# A helical minibinder against a Flavobacterium lipocalin-like protein

Target, a lipocalin-like domain-containing protein from Flavobacterium: MKNFIPRIISVFFLLSSVHFYCQEKTNDCKEIYGKWKTYYMQLPFGIDSKDKSETWVFNENGTLTVDEKMSRYTLDEDCSKFTIEGDLNFFSIKITGDTLFMSKRVLPHESYIFRLKRN

Starting binder, 75 residues: MEEFFEEIMEFVEKYLPKADKDEMRELYEEVFQELYDEIDKYNYSKEERMEVHDFAEEVQELLREQVAKKMAEQQ

Folding the sequences together gives this model.
């Protein structure tokens, strides 16, 4: 009985340690840096990707360029959101491989939706 | 359509300097709603809806500038 308790605790502690270690995703924050080109946009007013195409550049120095327009931006701690300085609403983001998914809600039922490929 | 944009811009420019953060959000949402209603009322074409979007981006830029200005004054 005593021998099983220490082994069980050790296994549980290892699983907990791996879990906490995996949740520290500082490299995930770095994955957004670089150049992304939209291949799908759903904008308010019923506009889709064939109406507009943009290049987004996220710089590590805190600047964001959309085509030729520069702004400052801030990532949240877990890199699931960013805010352009002065915006009232944030962008929610998710990176899967070479694809960046972004959305920004503007009305309770209406959002900007972007899908970008790493360029 | 351009006279409608001018009316919205005049309204925004009148209220924006006096608005707090919550009022700016309400103004932002009201502008979007007015633009939606205009599109529906006249059944705007795809190209006309692109012009509406470009105008909404102009309004959003004014809001960004005012928010940044107020943050600098409060910091």
């Amino acid at each position: 009985m005593k021998n099983f308790i220490p082994r069980i605790i050790s296994v549980f502690f290892l699983l907990s340690s791996v879990h906490f270690y995996c949740q520290e995703k500082t490299n995930d924050c770095k994955e957004i840096y670089g150049k992304w080109k939209t291949y799908y946009m759903q904008l308010p007013f019923g506009i889709d990707s064939k109406d507009k195409s943009e290049t987004w550049v996220f710089n590590e120095n805190g600047t964001l360029t959309v085509d030729e327009k520069m702004s400052r931006y801030t990532l949240d701690e877990d890199c699931s959101k960013f805010t352009i300085e002065g915006d009232l609403n944030f962008f929610s983001i998710k990176i899967t491989g070479d694809t960046l998914f972004m959305s920004k809600r503007v009305l309770p039922h209406e959002s900007y939706i972007f899908r970008l490929k790493r360029n | 359509m351009e006279e409608f944009f001018e009316e919205i811009m005049e309204f925004v420019e009148k209220y924006l300097p006096k608005a707090d953060k919550d009022e700016m959000r309400e103004l932002y949402e009201e502008v979007f709603q007015e633009l939606y209603d205009e599109i529906d009322k006249y059944n705007y074409s795809k190209e006309e809806r692109m012009e509406v979007h470009d105008f909404a981006e102009e309004v959003q830029e004014l809001l960004r500038e005012q928010v940044a200005k107020k943050m600098a004054e409060q910091q």

The target site had two main parts. Phe45 sat on a loop among the strand residues Leu43, Pro44, Ile47, Val106, Leu107 and Tyr112, while another loop, Glu85 to Asn89, mixed acidic side chains with Leu88. The binder lay across both with helices 2 and 3. All structures and effects on binding described here were computed, and none was measured.

## The rim and the Phe45 patch

The first variant had glycine in place of Glu29, phenylalanine in place of Gln33 and leucine in place of Val67. Glu29 had rested on target Leu107, Gln33 had grazed it, and Val67 had met target Gly86. The predicted consequence was a loss of binding, and the binder could not be placed reliably. Glycine may have destabilized helix 2, though the mutations were not separated.

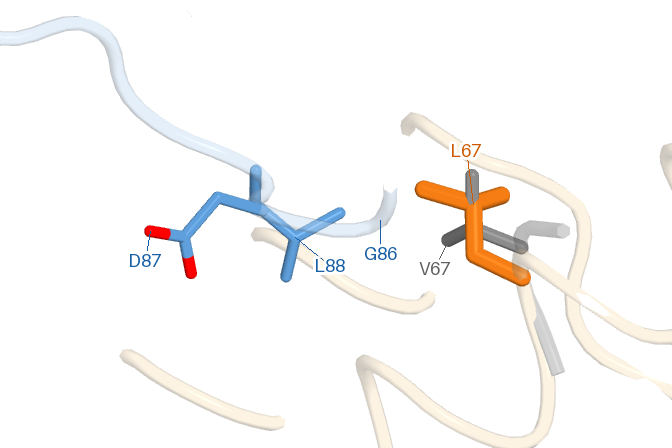
Leucine in place of Val67 near target Gly86, Asp87 and Leu88, with the old side chain gray, the new one orange and target residues blue. These views use one predicted model apiece and draw its polar contacts as dashes; a bond that most other predictions lack is treated as absent in the text.

Next came aspartate in place of Pro17, a helix 1 residue with no lasting target contact. With it in place, predicted binding stayed about level. The aspartate also stayed clear of the target, which probably explains the indifference.

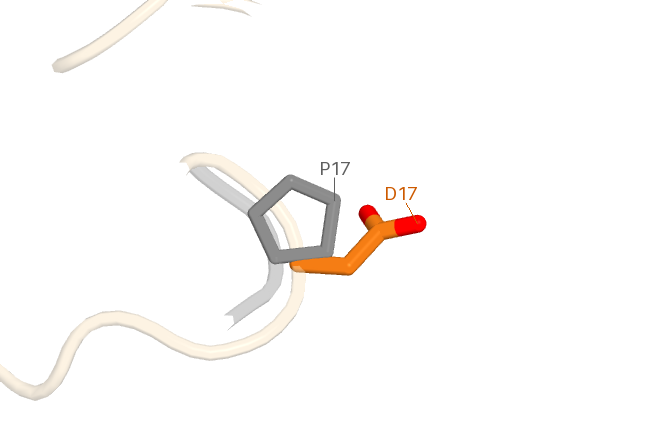
Aspartate in place of Pro17, with no target residue near enough to draw.

Valine was then tried in place of both Ile39, which lay against target Phe45, and His53, which touched target Leu43, Phe45, Ile47 and Tyr112. The result was predicted to bind about as tightly as the starting design. Val39 only brushed Phe45, while Val53 kept Leu43 and Phe45, and binder Met50 picked up Leu43. Small losses and gains may have cancelled.

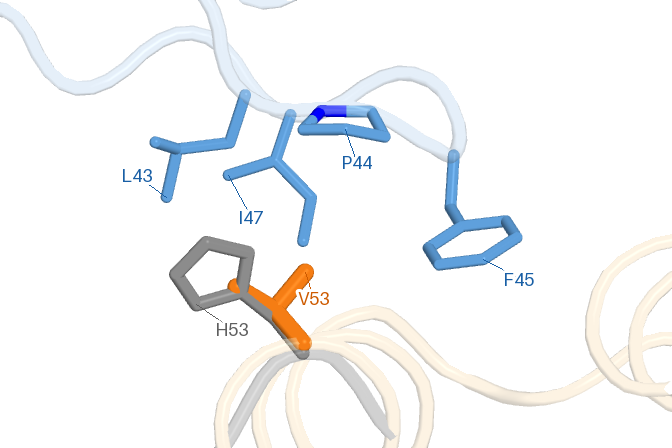
Valine in place of His53 near target Leu43, Pro44, Phe45 and Ile47, with the old binder laid onto the new pose.

Alanine in place of Glu30, a helix 2 residue without a regular partner on the target, left the binder with much the same expected affinity. Ala30 found no partner either, and binder His53 slipped off target Tyr112 at no evident cost.

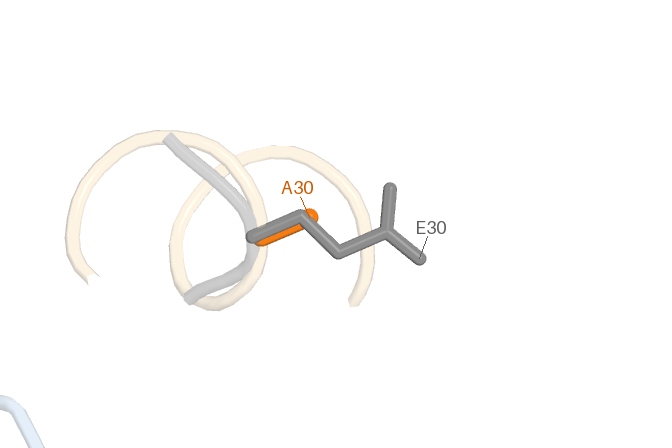
Alanine in place of Glu30, with no target residue within drawing range.

## Facing target Phe45, Asp87 and Leu88

One variant combined valine in place of Arg25 with tryptophan in place of Val52. Arg25 had lain along target Leu88 and hydrogen-bonded to its backbone and to Asn89, while Val52 had touched target Phe45. Computed affinity went down sharply, and no dependable complex emerged. Valine cannot make those side-chain hydrogen bonds and tryptophan may have crowded Phe45; either could have been responsible.

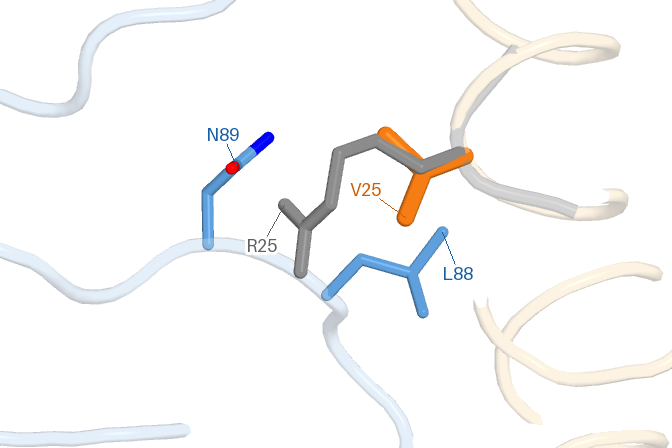
Valine in place of Arg25 near target Leu88 and Asn89, with the variant laid onto the earlier design's pose.

Another put glutamate in place of Ala56, which adjoined target Phe45, and tyrosine in place of Arg64. The arginine had covered target Gly86 and formed a salt bridge with Asp87, although close to the like charges of Lys69 and Lys104. A large loss was predicted, with the binding mode left uncertain. Pressing a carboxylate against a phenyl ring while removing a salt bridge plausibly hurt both parts of the site.

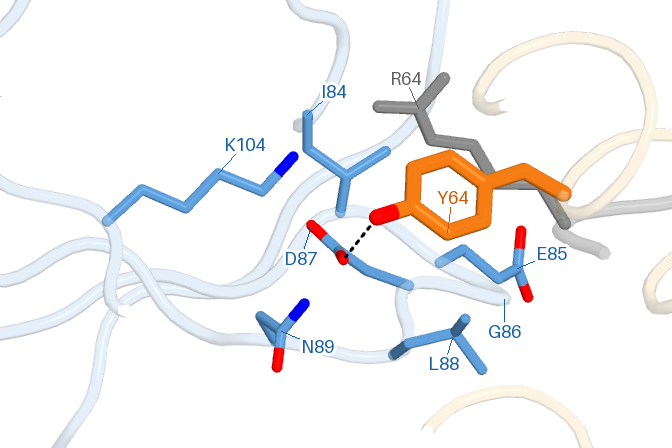
Tyrosine in place of Arg64 beside target residues Ile84 to Asn89 and Lys104.

The following variant carried phenylalanine in place of Leu35 and aspartate in place of both His53 and Glu57. Leu35 and His53 had flanked target Phe45, and Glu57 had hydrogen-bonded to target Tyr112. With these in place, modelled binding fell steeply, leaving no trustworthy pose. Charge at binder position 53, amid hydrophobic target residues, was a likely culprit, though the shorter reach of Asp57 or the bulk of Phe35 could also have mattered.

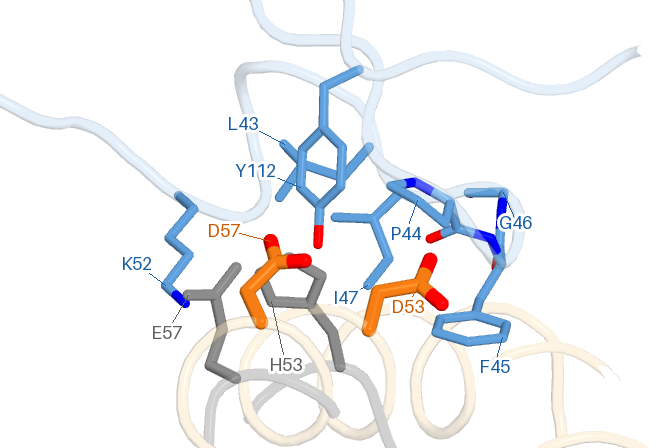
Aspartates in place of His53 and Glu57 near target Leu43 to Ile47, Lys52 and Tyr112, with the variant laid onto the earlier design's pose.

Leucine in place of Met24, which had touched target Leu88, was evaluated with alanine in place of both the non-contacting Glu30 and His53 at the Phe45 patch. This binder was predicted to be looser than the best design so far, and its placement was unresolved. Since Ala30 alone had been neutral, suspicion fell on the other mutations; alanine may have been too small to cover the patch.

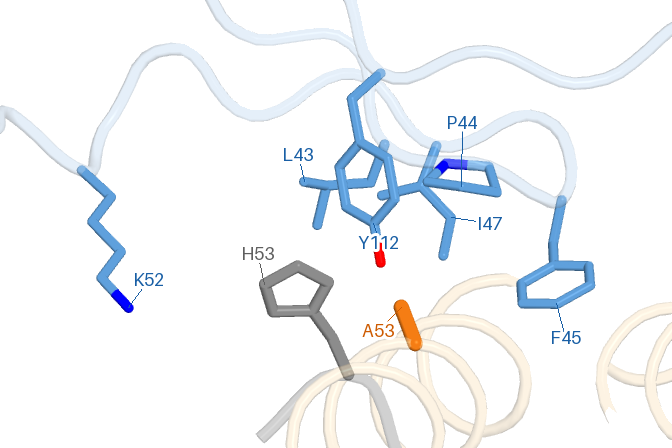
Alanine in place of His53 near target Leu43, Pro44, Phe45, Ile47, Lys52 and Tyr112.

## The hydrophobic face from target Ile47 to Leu107

Glutamine in place of Arg25 came with tryptophan in place of Phe32 and methionine in place of Gln33. On the target, Arg25 had held Leu88 and Asn89, Phe32 had covered Pro44, Phe45, Val106 and Leu107, and Gln33 had skimmed Leu107. The binder ended up stronger in the prediction, and all three mutations were carried forward. Trp32 kept the phenylalanine's partners and reached Tyr112, Gln25 still hydrogen-bonded to Asn89, and Met33 remained peripheral. The broader ring was the likeliest source of the gain, but was not tested alone.

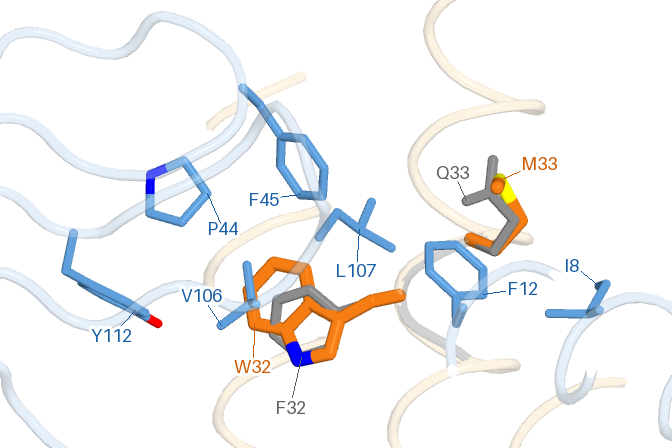
Tryptophan in place of Phe32 and methionine in place of Gln33 near target Pro44, Phe45, Val106, Leu107 and Tyr112, with the old binder laid onto the new pose.

On that background, glutamate in place of Lys46 was paired with valine in place of His53. Lys46 had just reached target Asp48, while His53 now touched target Leu43, Pro44 and Phe45 and hydrogen-bonded to Tyr112. Predicted affinity went up, and both were kept. Glu46 settled against target Ile47, Val53 met Phe45, and binder Met50 again gained Leu43. Valine probably suited this nonpolar patch, but its earlier appearance had been in a neutral variant, so the gain may have depended on the accompanying residues.

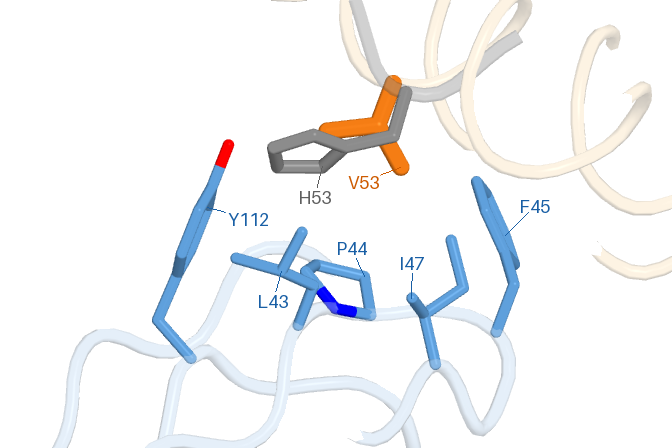
Valine in place of His53 near target Leu43, Pro44, Phe45, Ile47 and Tyr112.

Valine in place of Met33, by now resting on target Leu107, was tried with tryptophan in place of Tyr36, which lay on target Phe45 and Leu107. The computed effect was a loss. Trp36 retained both partners and added Glu110, but Val33 hardly reached Leu107, and binder Tyr28 lost a hydrogen bond to target Asn89. Thinner cover on Leu107, or valine's poorer helix propensity, may have outweighed the larger ring.

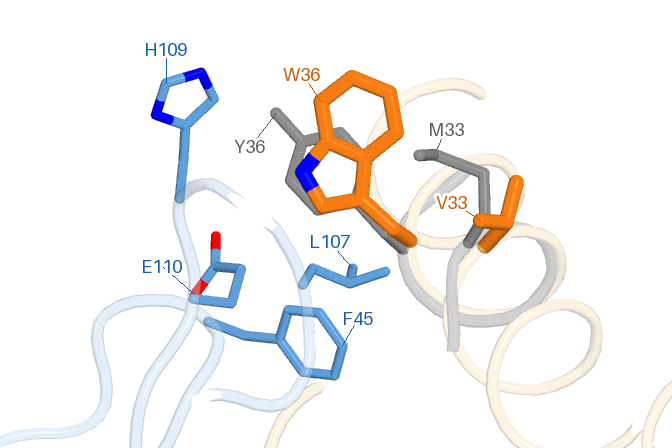
Tryptophan in place of Tyr36 and valine in place of Met33 near target Phe45, Leu107, His109 and Glu110.

Aspartate in place of Arg49 was tested alone. The arginine had stretched across target Phe45 and Ile47 and hydrogen-bonded to the Phe45 backbone. Predicted binding fell a long way, and no convincing arrangement was found. A short, acidic side chain presumably could neither cover those residues nor donate the hydrogen bond.

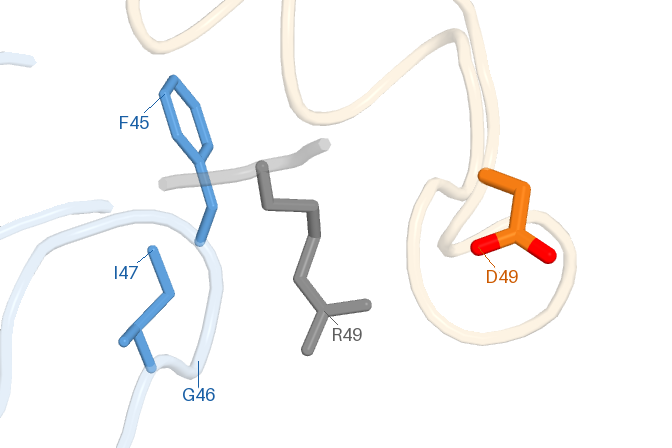
Aspartate in place of Arg49 near target Phe45, Gly46 and Ile47, with the variant laid onto the earlier design's pose.

## Along the Glu85 to Asn89 loop and back to the strands

Leucine in place of Tyr28 was evaluated with alanine in place of Ile39. Tyr28 had touched target Leu88 and hydrogen-bonded to Asn89; Ile39 had bordered target Phe45. The variant was predicted to be far looser than the best design so far. Leu28 kept only Leu88. Ala39 still touched Phe45, but binder Trp32 and Arg49 lost, respectively, their packing and hydrogen bond to it, suggesting that the fit around that ring had loosened.

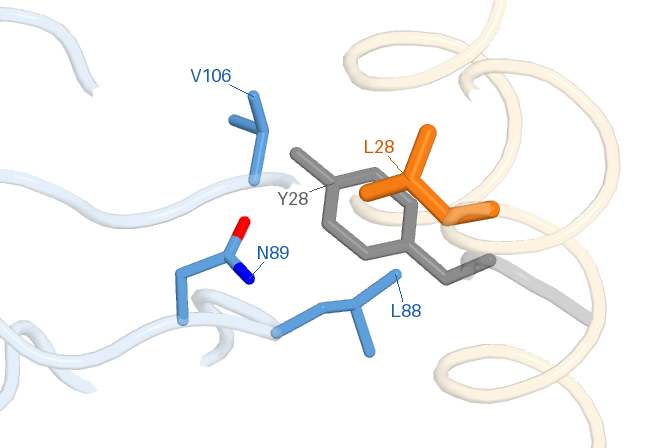
Leucine in place of Tyr28 near target Leu88, Asn89 and Val106.

Leucine in place of Tyr28 then returned with serine in place of Lys18, a helix 1 residue that stood clear of the target. This binder ended up with stronger modelled binding, and both mutations were retained. Leu28 again met only target Leu88, and Ser18 made no steady contact. A leucine pairing is chemically reasonable, but the contacts did not explain the gain. The comparison did implicate Ala39 in the preceding loss.

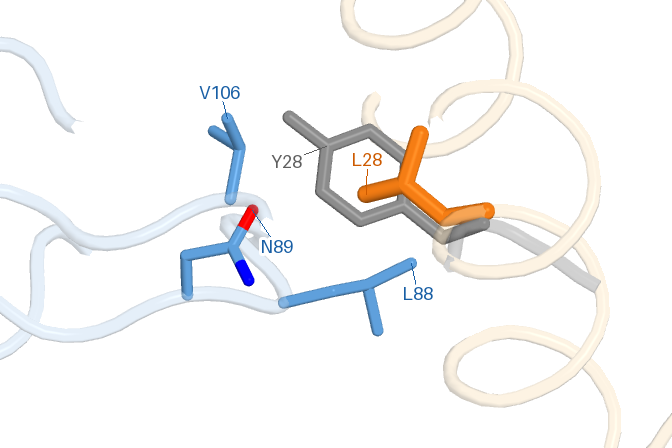
Leucine in place of Tyr28, in the Ser18 variant, near target Leu88, Asn89 and Val106.

Tryptophan in place of Glu29 was combined with serine in place of Arg64 and lysine in place of Met71. The old residues had, respectively, grazed target Val106 and Leu107, covered Gly86 and leaned on Glu85. Expected affinity went down. Yet each replacement found a target partner: Trp29 lay on Leu107 and Pro108, Ser64 hydrogen-bonded to the Gly86 backbone, and Lys71 formed a salt bridge with Glu85. Perhaps these did not repay the loss of long side chains packed over the loop.

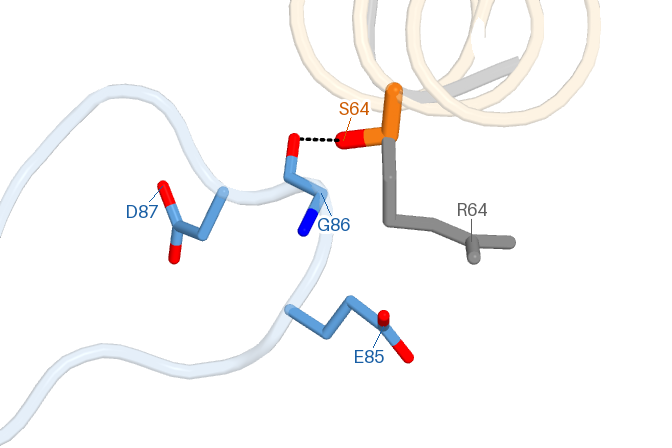
Serine in place of Arg64 near target Glu85, Gly86 and Asp87.

Arginine was then put in place of both Glu46, lightly touching target Ile47 and Asp48, and Gln60, at the fringe of target Asn89, Lys104, Val106 and Tyr112. The predicted consequence was weaker binding. Arg46 remained marginal, whereas Arg60 brought positive charge close to Lys104, making repulsion a plausible cause.

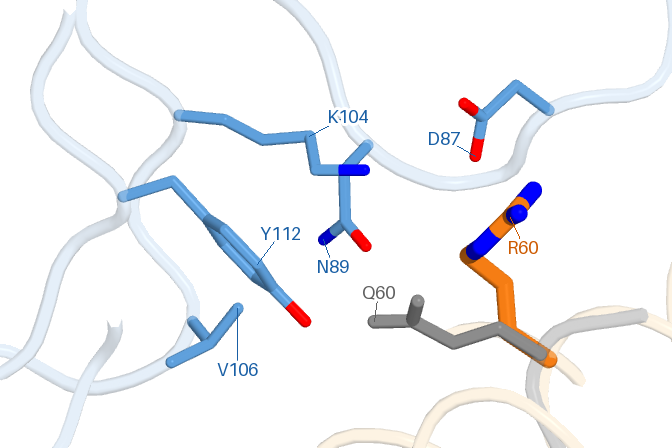
Arginine in place of Gln60 near target Asp87, Asn89, Lys104, Val106 and Tyr112.

Leucine in place of Ala68 changed a helix 3 position that had no consistent target contact. With it in place, predicted binding rose, and the mutation was kept. Leu68 reached target Glu85 and Gly86, while binder Arg64 gained a hydrogen bond to the Glu85 backbone and binder Val67 met target Leu88. The longer side chain apparently seated the helix more snugly on the loop.

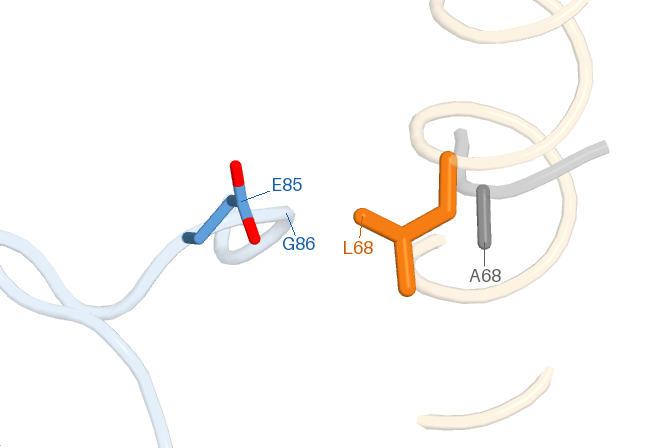
Leucine in place of Ala68 near target Glu85 and Gly86.

Alanine in place of Met50 was evaluated with serine in place of Glu57. Met50 had spanned target Leu43 and Ile47, and Glu57 had both pressed against and hydrogen-bonded to target Tyr112. The binder was predicted to be much looser, without a well-defined pose. Both replacements were probably too short to reach those partners, though their separate costs remained unknown.

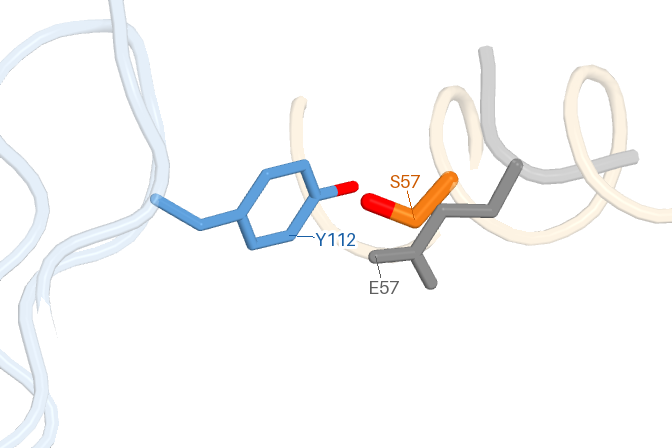
Serine in place of Glu57 near target Tyr112, with the variant laid onto the earlier design's pose.

## What the target wants

The best design overall carried Ser18, Gln25, Leu28, Trp32, Met33, Glu46, Val53 and Leu68. It was predicted to bind far better than the start, with a confidently modelled interface.

Final sequence: MEEFFEEIMEFVEKYLPSADKDEMQELLEEVWMELYDEIDKYNYSEEERMEVVDFAEEVQELLREQVLKKMAEQQ

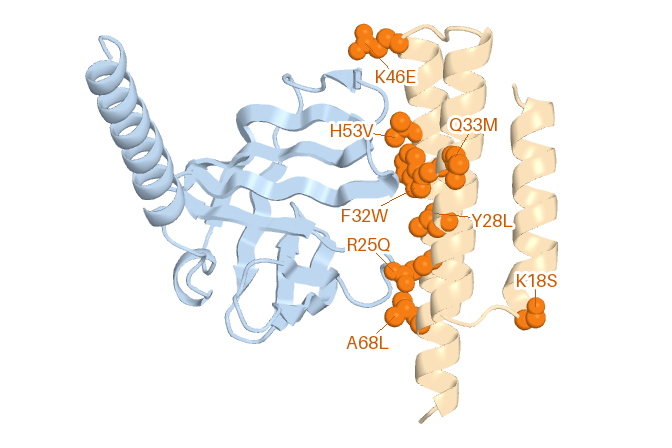
The final complex, with the target pale blue, the binder pale orange and side chains that differ from the start as orange spheres.

The predictions favored a close, largely hydrophobic collar around target Phe45: a broad aromatic at binder position 32, tyrosine at 36, something larger than alanine at 39 and compact valines at 52 and 53. Long side chains completed it, with binder Arg49 bonding to the Phe45 backbone, Met50 on target Leu43 and Ile47, Met33 on Leu107 and Glu57 bonding to Tyr112.

Over the target's Glu85 to Asn89 loop, they favored nonpolar residues at binder positions 24, 28, 67, 68 and 71, a hydrogen-bonding side chain at 25 and arginine at 64 opposite Asp87.

They disfavored acids at binder positions 49, 53 and 56, excess bulk at 52, shortening at 50 and 57, and positive charge near target Lys104. Of the preferences at the interface, only Arg49 and Leu68 rested on single mutations; the rest were inferred from combined mutations and modelled contacts.